The target was ClpS, the adapter protein of the ATP-dependent Clp protease. The site, approached here by a nanobody, combined nonpolar helical surfaces with a loop rich in polar and acidic residues.

Target sequence: MSQFDHQHLSDTEEKQELKPPSMYKVIINNDDYTPMDFVIEVLMRFFKMDQERATDTMLQVHYKGKAVCGVYSAEIAETKVVQVNQYARENQHPLLCTMEQE

Starting nanobody: QVQLVETGGGLVQAGGSLRLSCAASGRRPNIPGAAWFRQAPGTEREFVALILINGLTIYADSVKGRFVISRDNDKNMAYLQMNSLKSEDTAIYYCGATRKILMRSFLSESSYDYWGQGTQVTVSS

In silico complex, binder last:
């Protein structure tokens, strides 16, 4: 029950040395065709931003070409990227969500 | 197809207030994006404020906290309340409108399809 002693993870079981998982930035990229209000909706819906934070993040995309929307484990970041890109394509926008290791 | 008319400009002392109005008329005058730009002599037209049909607002840093943009969608009006006016605010103020506001280009005057003739605001010391 307790995990206080590394010897309980002994030679008869697969040894696991746990390191903190790599974290990934999820990023929204600028383009020439995606409407501003769609980007704000994406940020609020998929990254749980309020309107003020979503607007500030969209302005960062505008001024800097991209903005970090959140930092997640690999599995969660991949899910966010797929969900955002799928939502954008369903709405006929070229908005591109990407991820990169922190 | 859409006509924009600005009113409310004039001469005002520094520290004073003015309220600009922009009336939209014509075909389908309920335009999603309404903005104010201004132009002082010898300068390019610069962005002041934007309001979307859903009430989202964006301000230039130079006016944030002093100016308030608003709209009345039922009357097809947009407004700019200008408080704490400075001599640097002296300019012709233009109402602009577009049916599609893109994230890359909303600060650019070229992204707006419809324009009023402008109204002069002069701030004296």
């Amino acid at each position: 029950m307790s995990q206080f002693d590394h010897q309980h993870l002994s030679d008869t079981e697969e040894k696991q040395e746990l390191k903190p998982p790599s974290m990934y930035k999820v990023i929204i990229n600028n383009d020439d065709y995606t409407p501003m209000d769609f980007v704000i909706e994406v940020l609020m819906r998929f990254f749980k931003m309020d309107q003020e934070r979503a607007t500030d993040t969209m302005l960062q995309v505008h001024y800097k070409g991209k903005a970090v929307c959140g930092v997640y484990s690999a599995e969660i970041a991949e899910t966010k990227v797929v969900q955002v890109n799928q939502y954008a394509r369903e709405n006929q926008h070229p908005l591109l969500c990407t991820m990169e290791q922190e | 197809q859409v006509q924009l008319v600005e009113t409310g400009g004039g001469l005002v002392q520094a520290g004073g207030s003015l309220r600009l109005s922009c009336a939209a008329s014509g075909r389908r005058p309920n335009i999603p994006g309404a903005a104010w730009f201004r132009q002082a002599p010898g300068t390019e037209r610069e962005f002041v404020a934007l309001i979307l049909i859903n009430g989202l607002t964006i301000y230039a840093d130079s006016v944030k906290g002093r100016f308030v943009i608003s709209r009345d969608n039922d009357k097809n009006m947009a407004y700019l309340q200008m408080n704490s006016l400075k001599s640097e605010d002296t300019a012709i103020y233009y109402c602009g409108a577009t049916r599609k506001i893109l994230m890359r280009s909303f600060l650019s005057e070229s992204s707006y399809d419809y324009w009023g003739q402008g109204t002069q605001v002069t701030v004296s010391s």

All structures were computer models, and all binding effects were predicted from them rather than measured. Numbering ran sequentially along each chain, without an antibody scheme.

At the start, the nanobody's CDR3 lay across the target's N30–T34 loop and the helical residues M36, V39, M58, L59, H62 and Y63. CDR2 sat alongside, with L50, L56 and I58 against the helices. This design served as the first lead.

Computationally, the mutant carrying I53W bound unfavorably compared with the current lead. I53, in CDR2, had no steady contact with the target, and the tryptophan mutant could not be placed reliably, so contacts did not explain the loss.

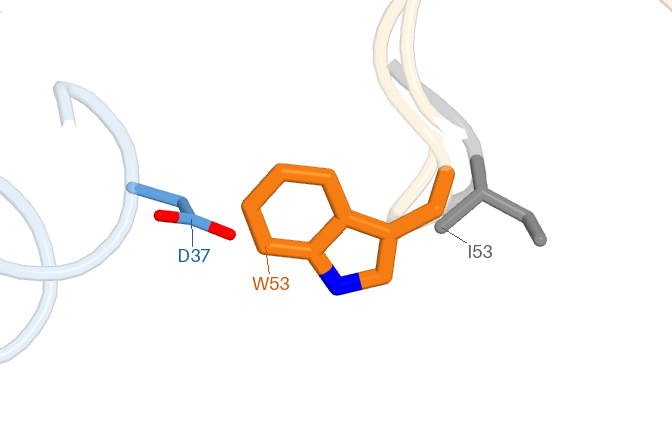
I53W, overlaid on the earlier design's pose near target D37, with the old side chain gray, the new one orange and target residues blue. These views use one predicted model apiece and draw its polar contacts as dashes; the description keeps to bonds found in a majority of the models.

With F106Q, in CDR3, predicted affinity was lowered. The phenylalanine ring had rested against target M36, M58, L59 and H62. The mutant's pose was uncertain, but a polar amide was probably a poor replacement on this largely nonpolar patch.

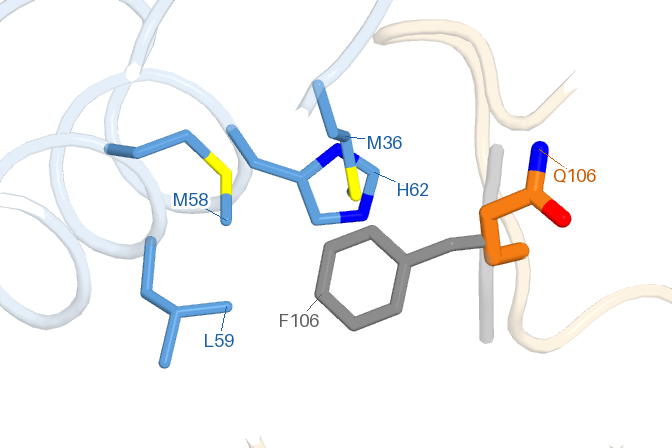
F106Q with target M36, M58, L59 and H62.

The predicted effect of F106Y was much weaker binding. Tyrosine kept the ring and added only a hydroxyl, yet no dependable pose emerged. The patch around target M58 and L59 may have offered that hydroxyl neither room nor a hydrogen-bond partner.

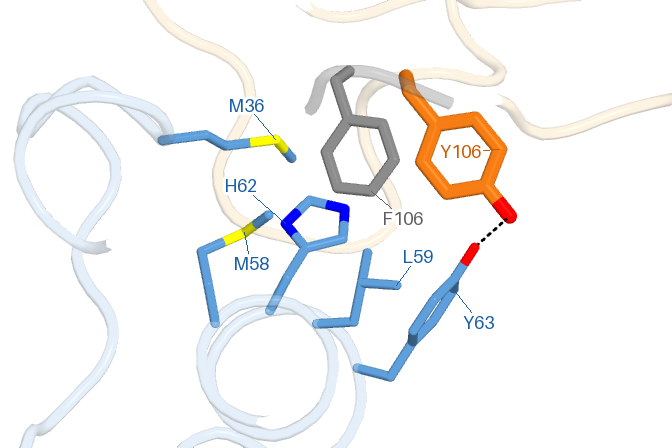
F106Y with target M36, M58, L59, H62 and Y63.

Carrying L52I, the nanobody was predicted to be a stronger binder than the current lead. In CDR2, L52 had only grazed target M36 and D37, whereas isoleucine packed against M36. Moving the branch closer to the backbone apparently improved the fit to the methionine, and this mutant became the current lead.

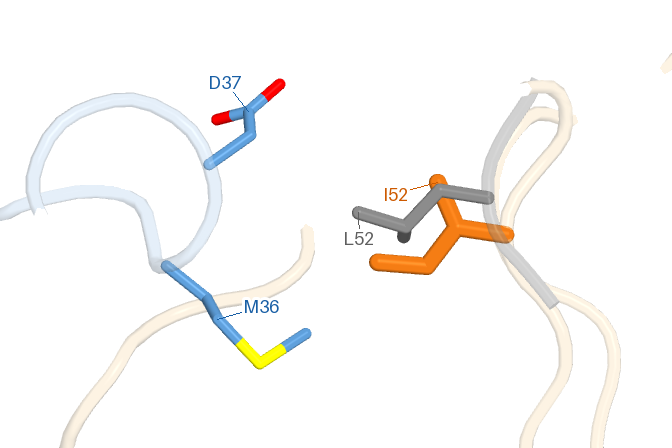
L52I beside target M36 and D37.

In the models, the I101S mutant compared very unfavorably with the current lead. I101, in CDR3, had held target M36 through both a backbone hydrogen bond and packing. Serine could in principle keep the bond, but offered little nonpolar surface, a plausible cause of the loss. Its placement remained unresolved.

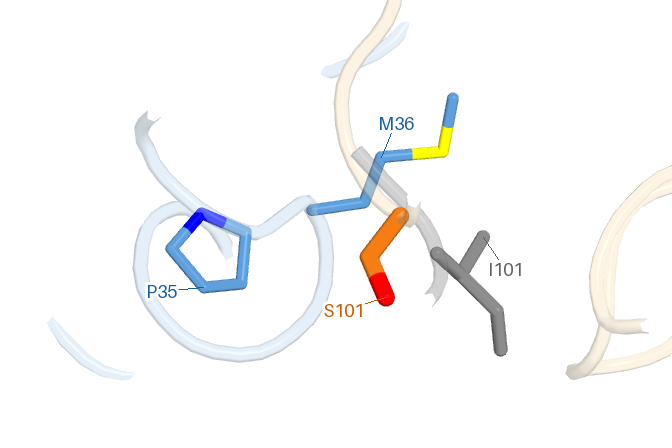
I101S beside target P35 and M36.

With R104Q, computed affinity fell. This CDR3 arginine had lain against target N30, D31 and D32, forming a salt bridge with D32. Glutamine kept the backbone hydrogen bond to target H62 and made a hydrogen bond to N30, while the binder's M103 gained contact with target M58. These gains apparently did not repay the lost charge pairing and packing.

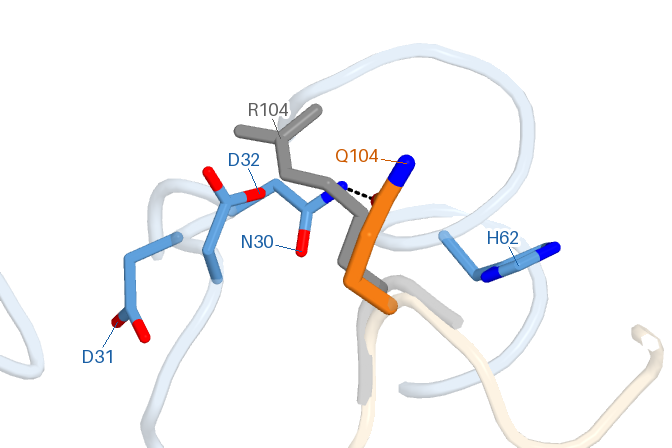
R104Q with target N30, D31, D32 and H62.

The expected effect of L102F was weaker binding. L102, in CDR3, had leaned on target Y33. The mutant gave no trustworthy pose, so a poor fit of the larger, flatter ring was only a possible explanation.

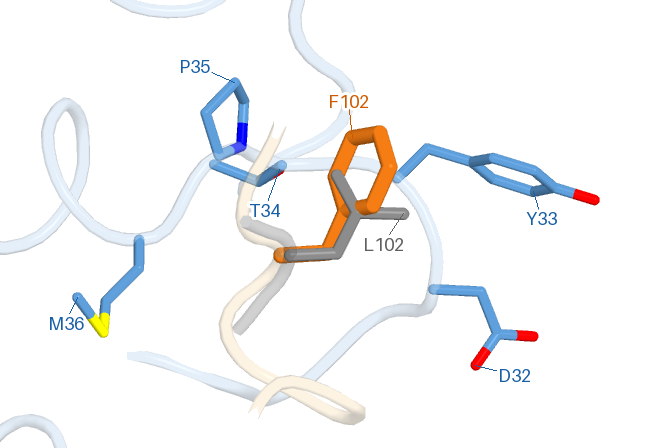
L102F along target residues D32 to M36.

Carrying S105Q, the nanobody was expected to bind far more weakly than the current lead. This CDR3 serine had only brushed target H62, too little contact to explain the loss, and the mutant's position was uncertain. A longer side chain may have crowded the interface or altered the loop.

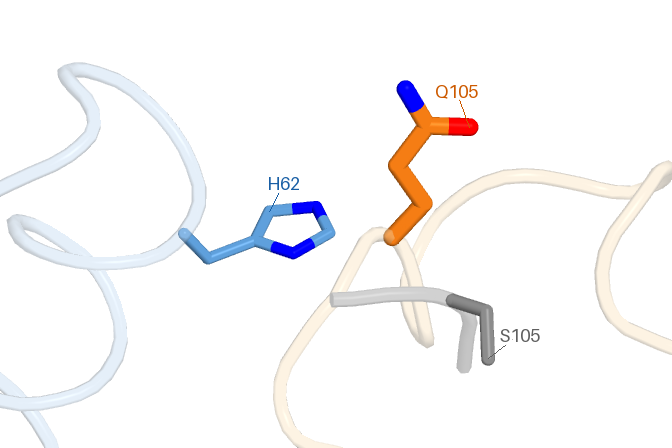
S105Q near target H62.

Computationally, the I58Y mutant bound much less favorably than the current lead. I58, in CDR2, had nestled against target M36 and L59. No reliable complex was obtained with tyrosine, whose long polar-tipped ring perhaps did not fit a space suited to a compact aliphatic group.

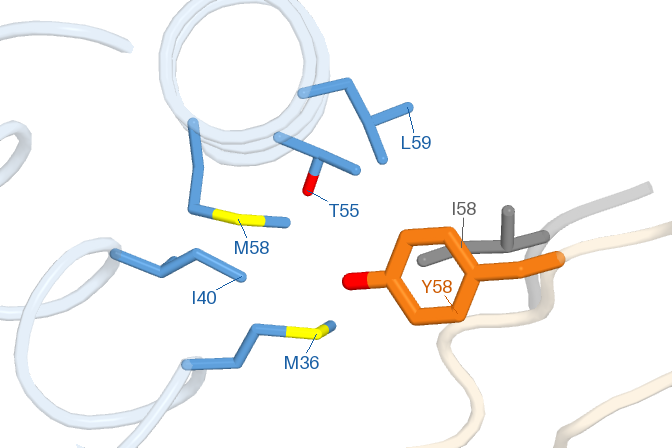
I58Y with target M36, I40, T55, M58 and L59.

With M103L, in CDR3, predicted affinity was raised greatly. Methionine had contacted target N30, T34, V39 and V61. Leucine packed against N30, M36, V39, M58 and V61, and preserved the backbone hydrogen bonds to target T34 and H62. Branched and less flexible, it probably filled this mostly nonpolar pocket with a smaller loss of freedom.

Neighboring contacts shifted too: binder I52 moved from target M36 to D37, binder L56 reached target M36, and binder I58 and F106 both lost target L59. This mutant, carrying L52I and M103L, became the current lead.

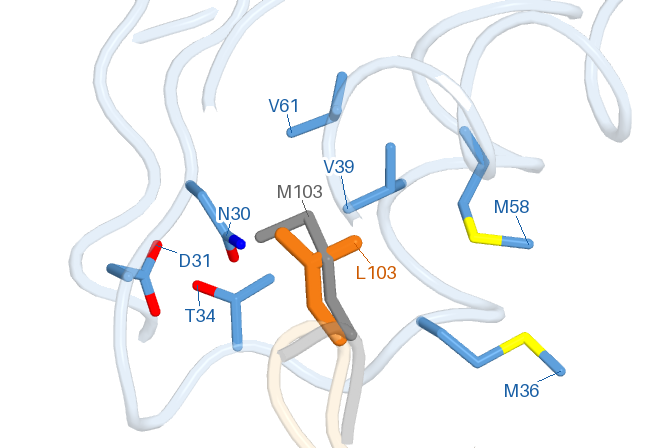
M103L with target N30, D31, T34, M36, V39, M58 and V61.

On this new lead, the computed effect of L102F was much weaker binding. Phenylalanine met target Y33 just as leucine had, so the contacts did not account for the difference. Putting two aromatic rings together was evidently no guarantee of a gain.

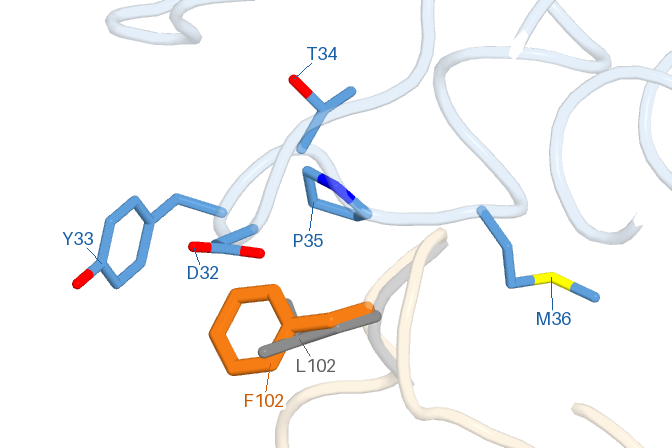
L102F with target Y33 and its neighbors D32, T34, P35 and M36.

Carrying I53W, also tried a second time, the nanobody was modelled as a weaker binder than the current lead. Where isoleucine had made no consistent contact, tryptophan just skimmed target D37. The large ring presumably found little useful packing beside a charged carboxylate.

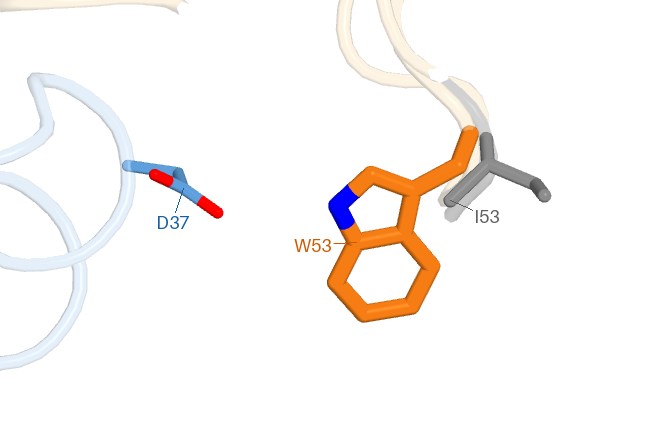
I53W near target D37.

In the models, the F106W mutant bound far less favorably than the current lead. F106 had been seated against target M36, M58 and H62, and the tryptophan mutant could not be positioned with confidence. Together with the glutamine and tyrosine results, this suggested a site selective for both the size and the nonpolar character of phenylalanine.

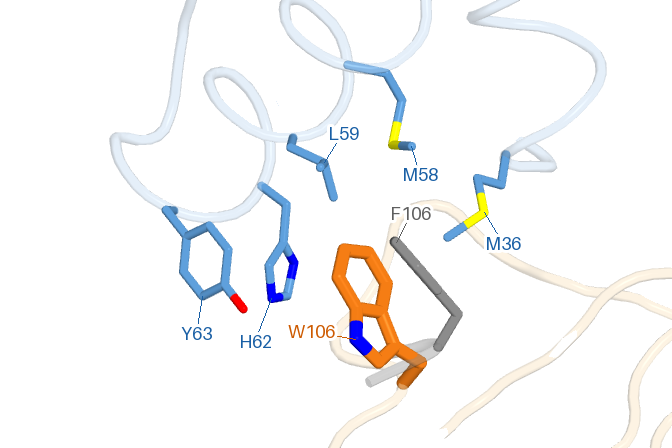
F106W with target M36, M58, L59, H62 and Y63.

With L102Y, computed affinity dropped sharply. Contact with target Y33 persisted. Binder L50 gained target M36 and binder F106 regained target L59, but binder L103 lost its packing against M36. Since phenylalanine had also fared poorly without that shift, the shared difficulty was more plausibly an aromatic ring at position 102.

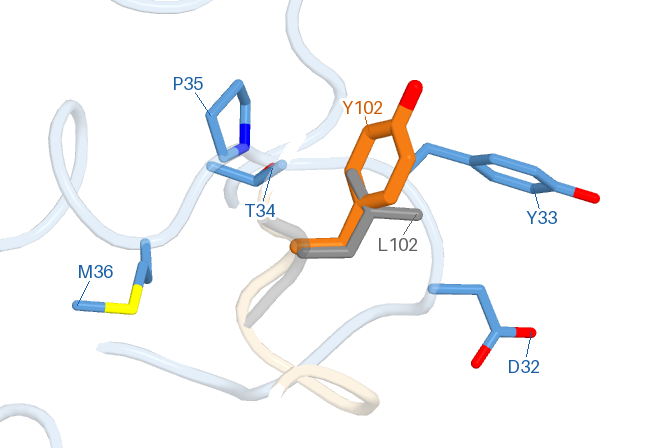
L102Y along target residues D32 to M36.

The expected effect of I58T was much weaker binding. In the current lead, I58 touched target M36; the mutant yielded no convincing pose. Threonine kept the branched shape but was smaller and more polar. With tyrosine also disfavored, the position seemed to need a medium-sized hydrocarbon side chain.

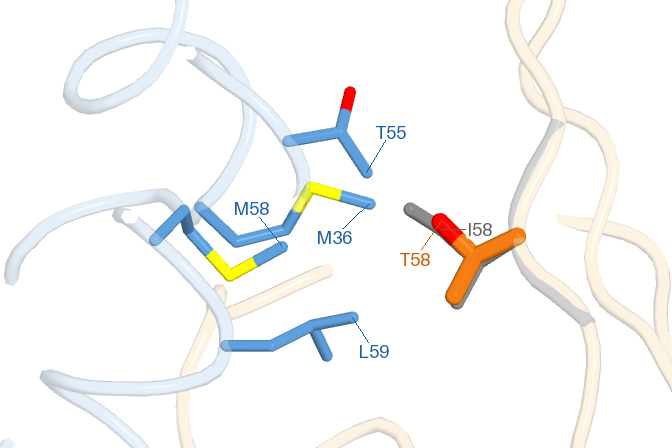
I58T, overlaid on the earlier design's pose, with target M36, T55, M58 and L59.

Carrying I101L, the nanobody was predicted to be a stronger binder than the current lead. Leucine retained both the backbone hydrogen bond and the packing with target M36. Binder I58 recovered target L59, while binder I52 lost target D37 and binder L56 lost target M36 and I40. These exchanges did not clearly explain the gain, though leucine may have fitted more comfortably while supplying the nonpolar surface that serine lacked. The substitution was kept.

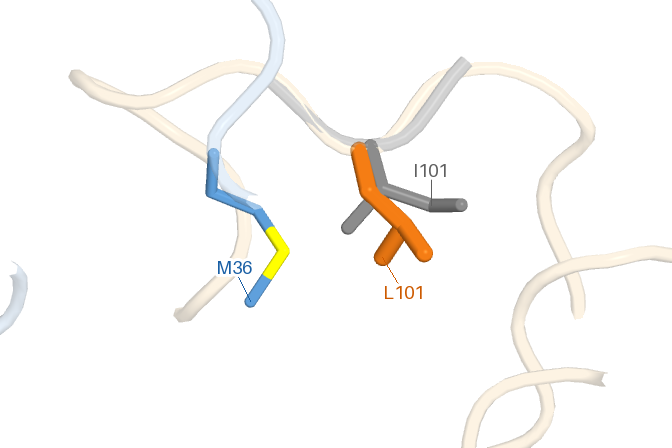
I101L beside target M36.

The best design overall combined L52I, I101L and M103L. Its interface was modelled with confidence, and it was predicted to bind far better than the starting nanobody.

Final sequence: QVQLVETGGGLVQAGGSLRLSCAASGRRPNIPGAAWFRQAPGTEREFVALIIINGLTIYADSVKGRFVISRDNDKNMAYLQMNSLKSEDTAIYYCGATRKLLLRSFLSESSYDYWGQGTQVTVSS

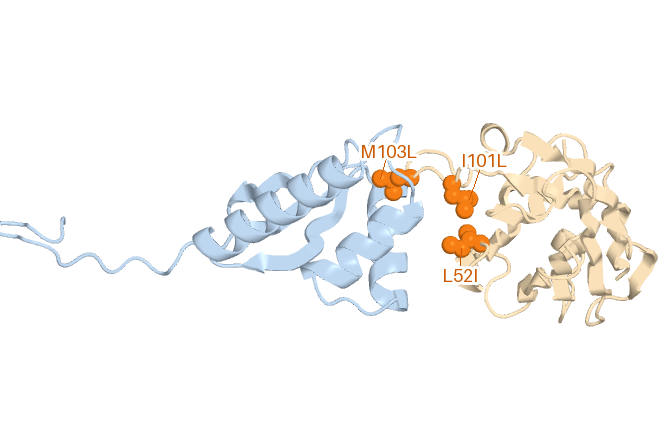
The final complex, with the target pale blue, the binder pale orange and side chains that differ from the start as orange spheres.

The predictions favored an interface carried mainly by the binder's CDR3. Leucine at 103 suited the pocket lined by target V39, M58 and V61, and leucine at 101 suited target M36, with backbone hydrogen bonds anchoring both. Leucine at 102 was preferred against target Y33, arginine at 104 against the acidic loop, and phenylalanine at 106 against target M36, M58 and H62. In CDR2, isoleucine was favored at 58 and at 52, although the latter kept no steady contact in the final model. Binder L56 and L107 also touched the target but were never varied.

The predictions disfavored aromatic bulk at binder positions 53, 58 and 102, polar replacements at 58, 101 and 106, a larger ring at 106, and glutamine in place of the charged R104 or the small S105. Every predicted gain came from reshaping a nonpolar side chain while keeping its size about the same.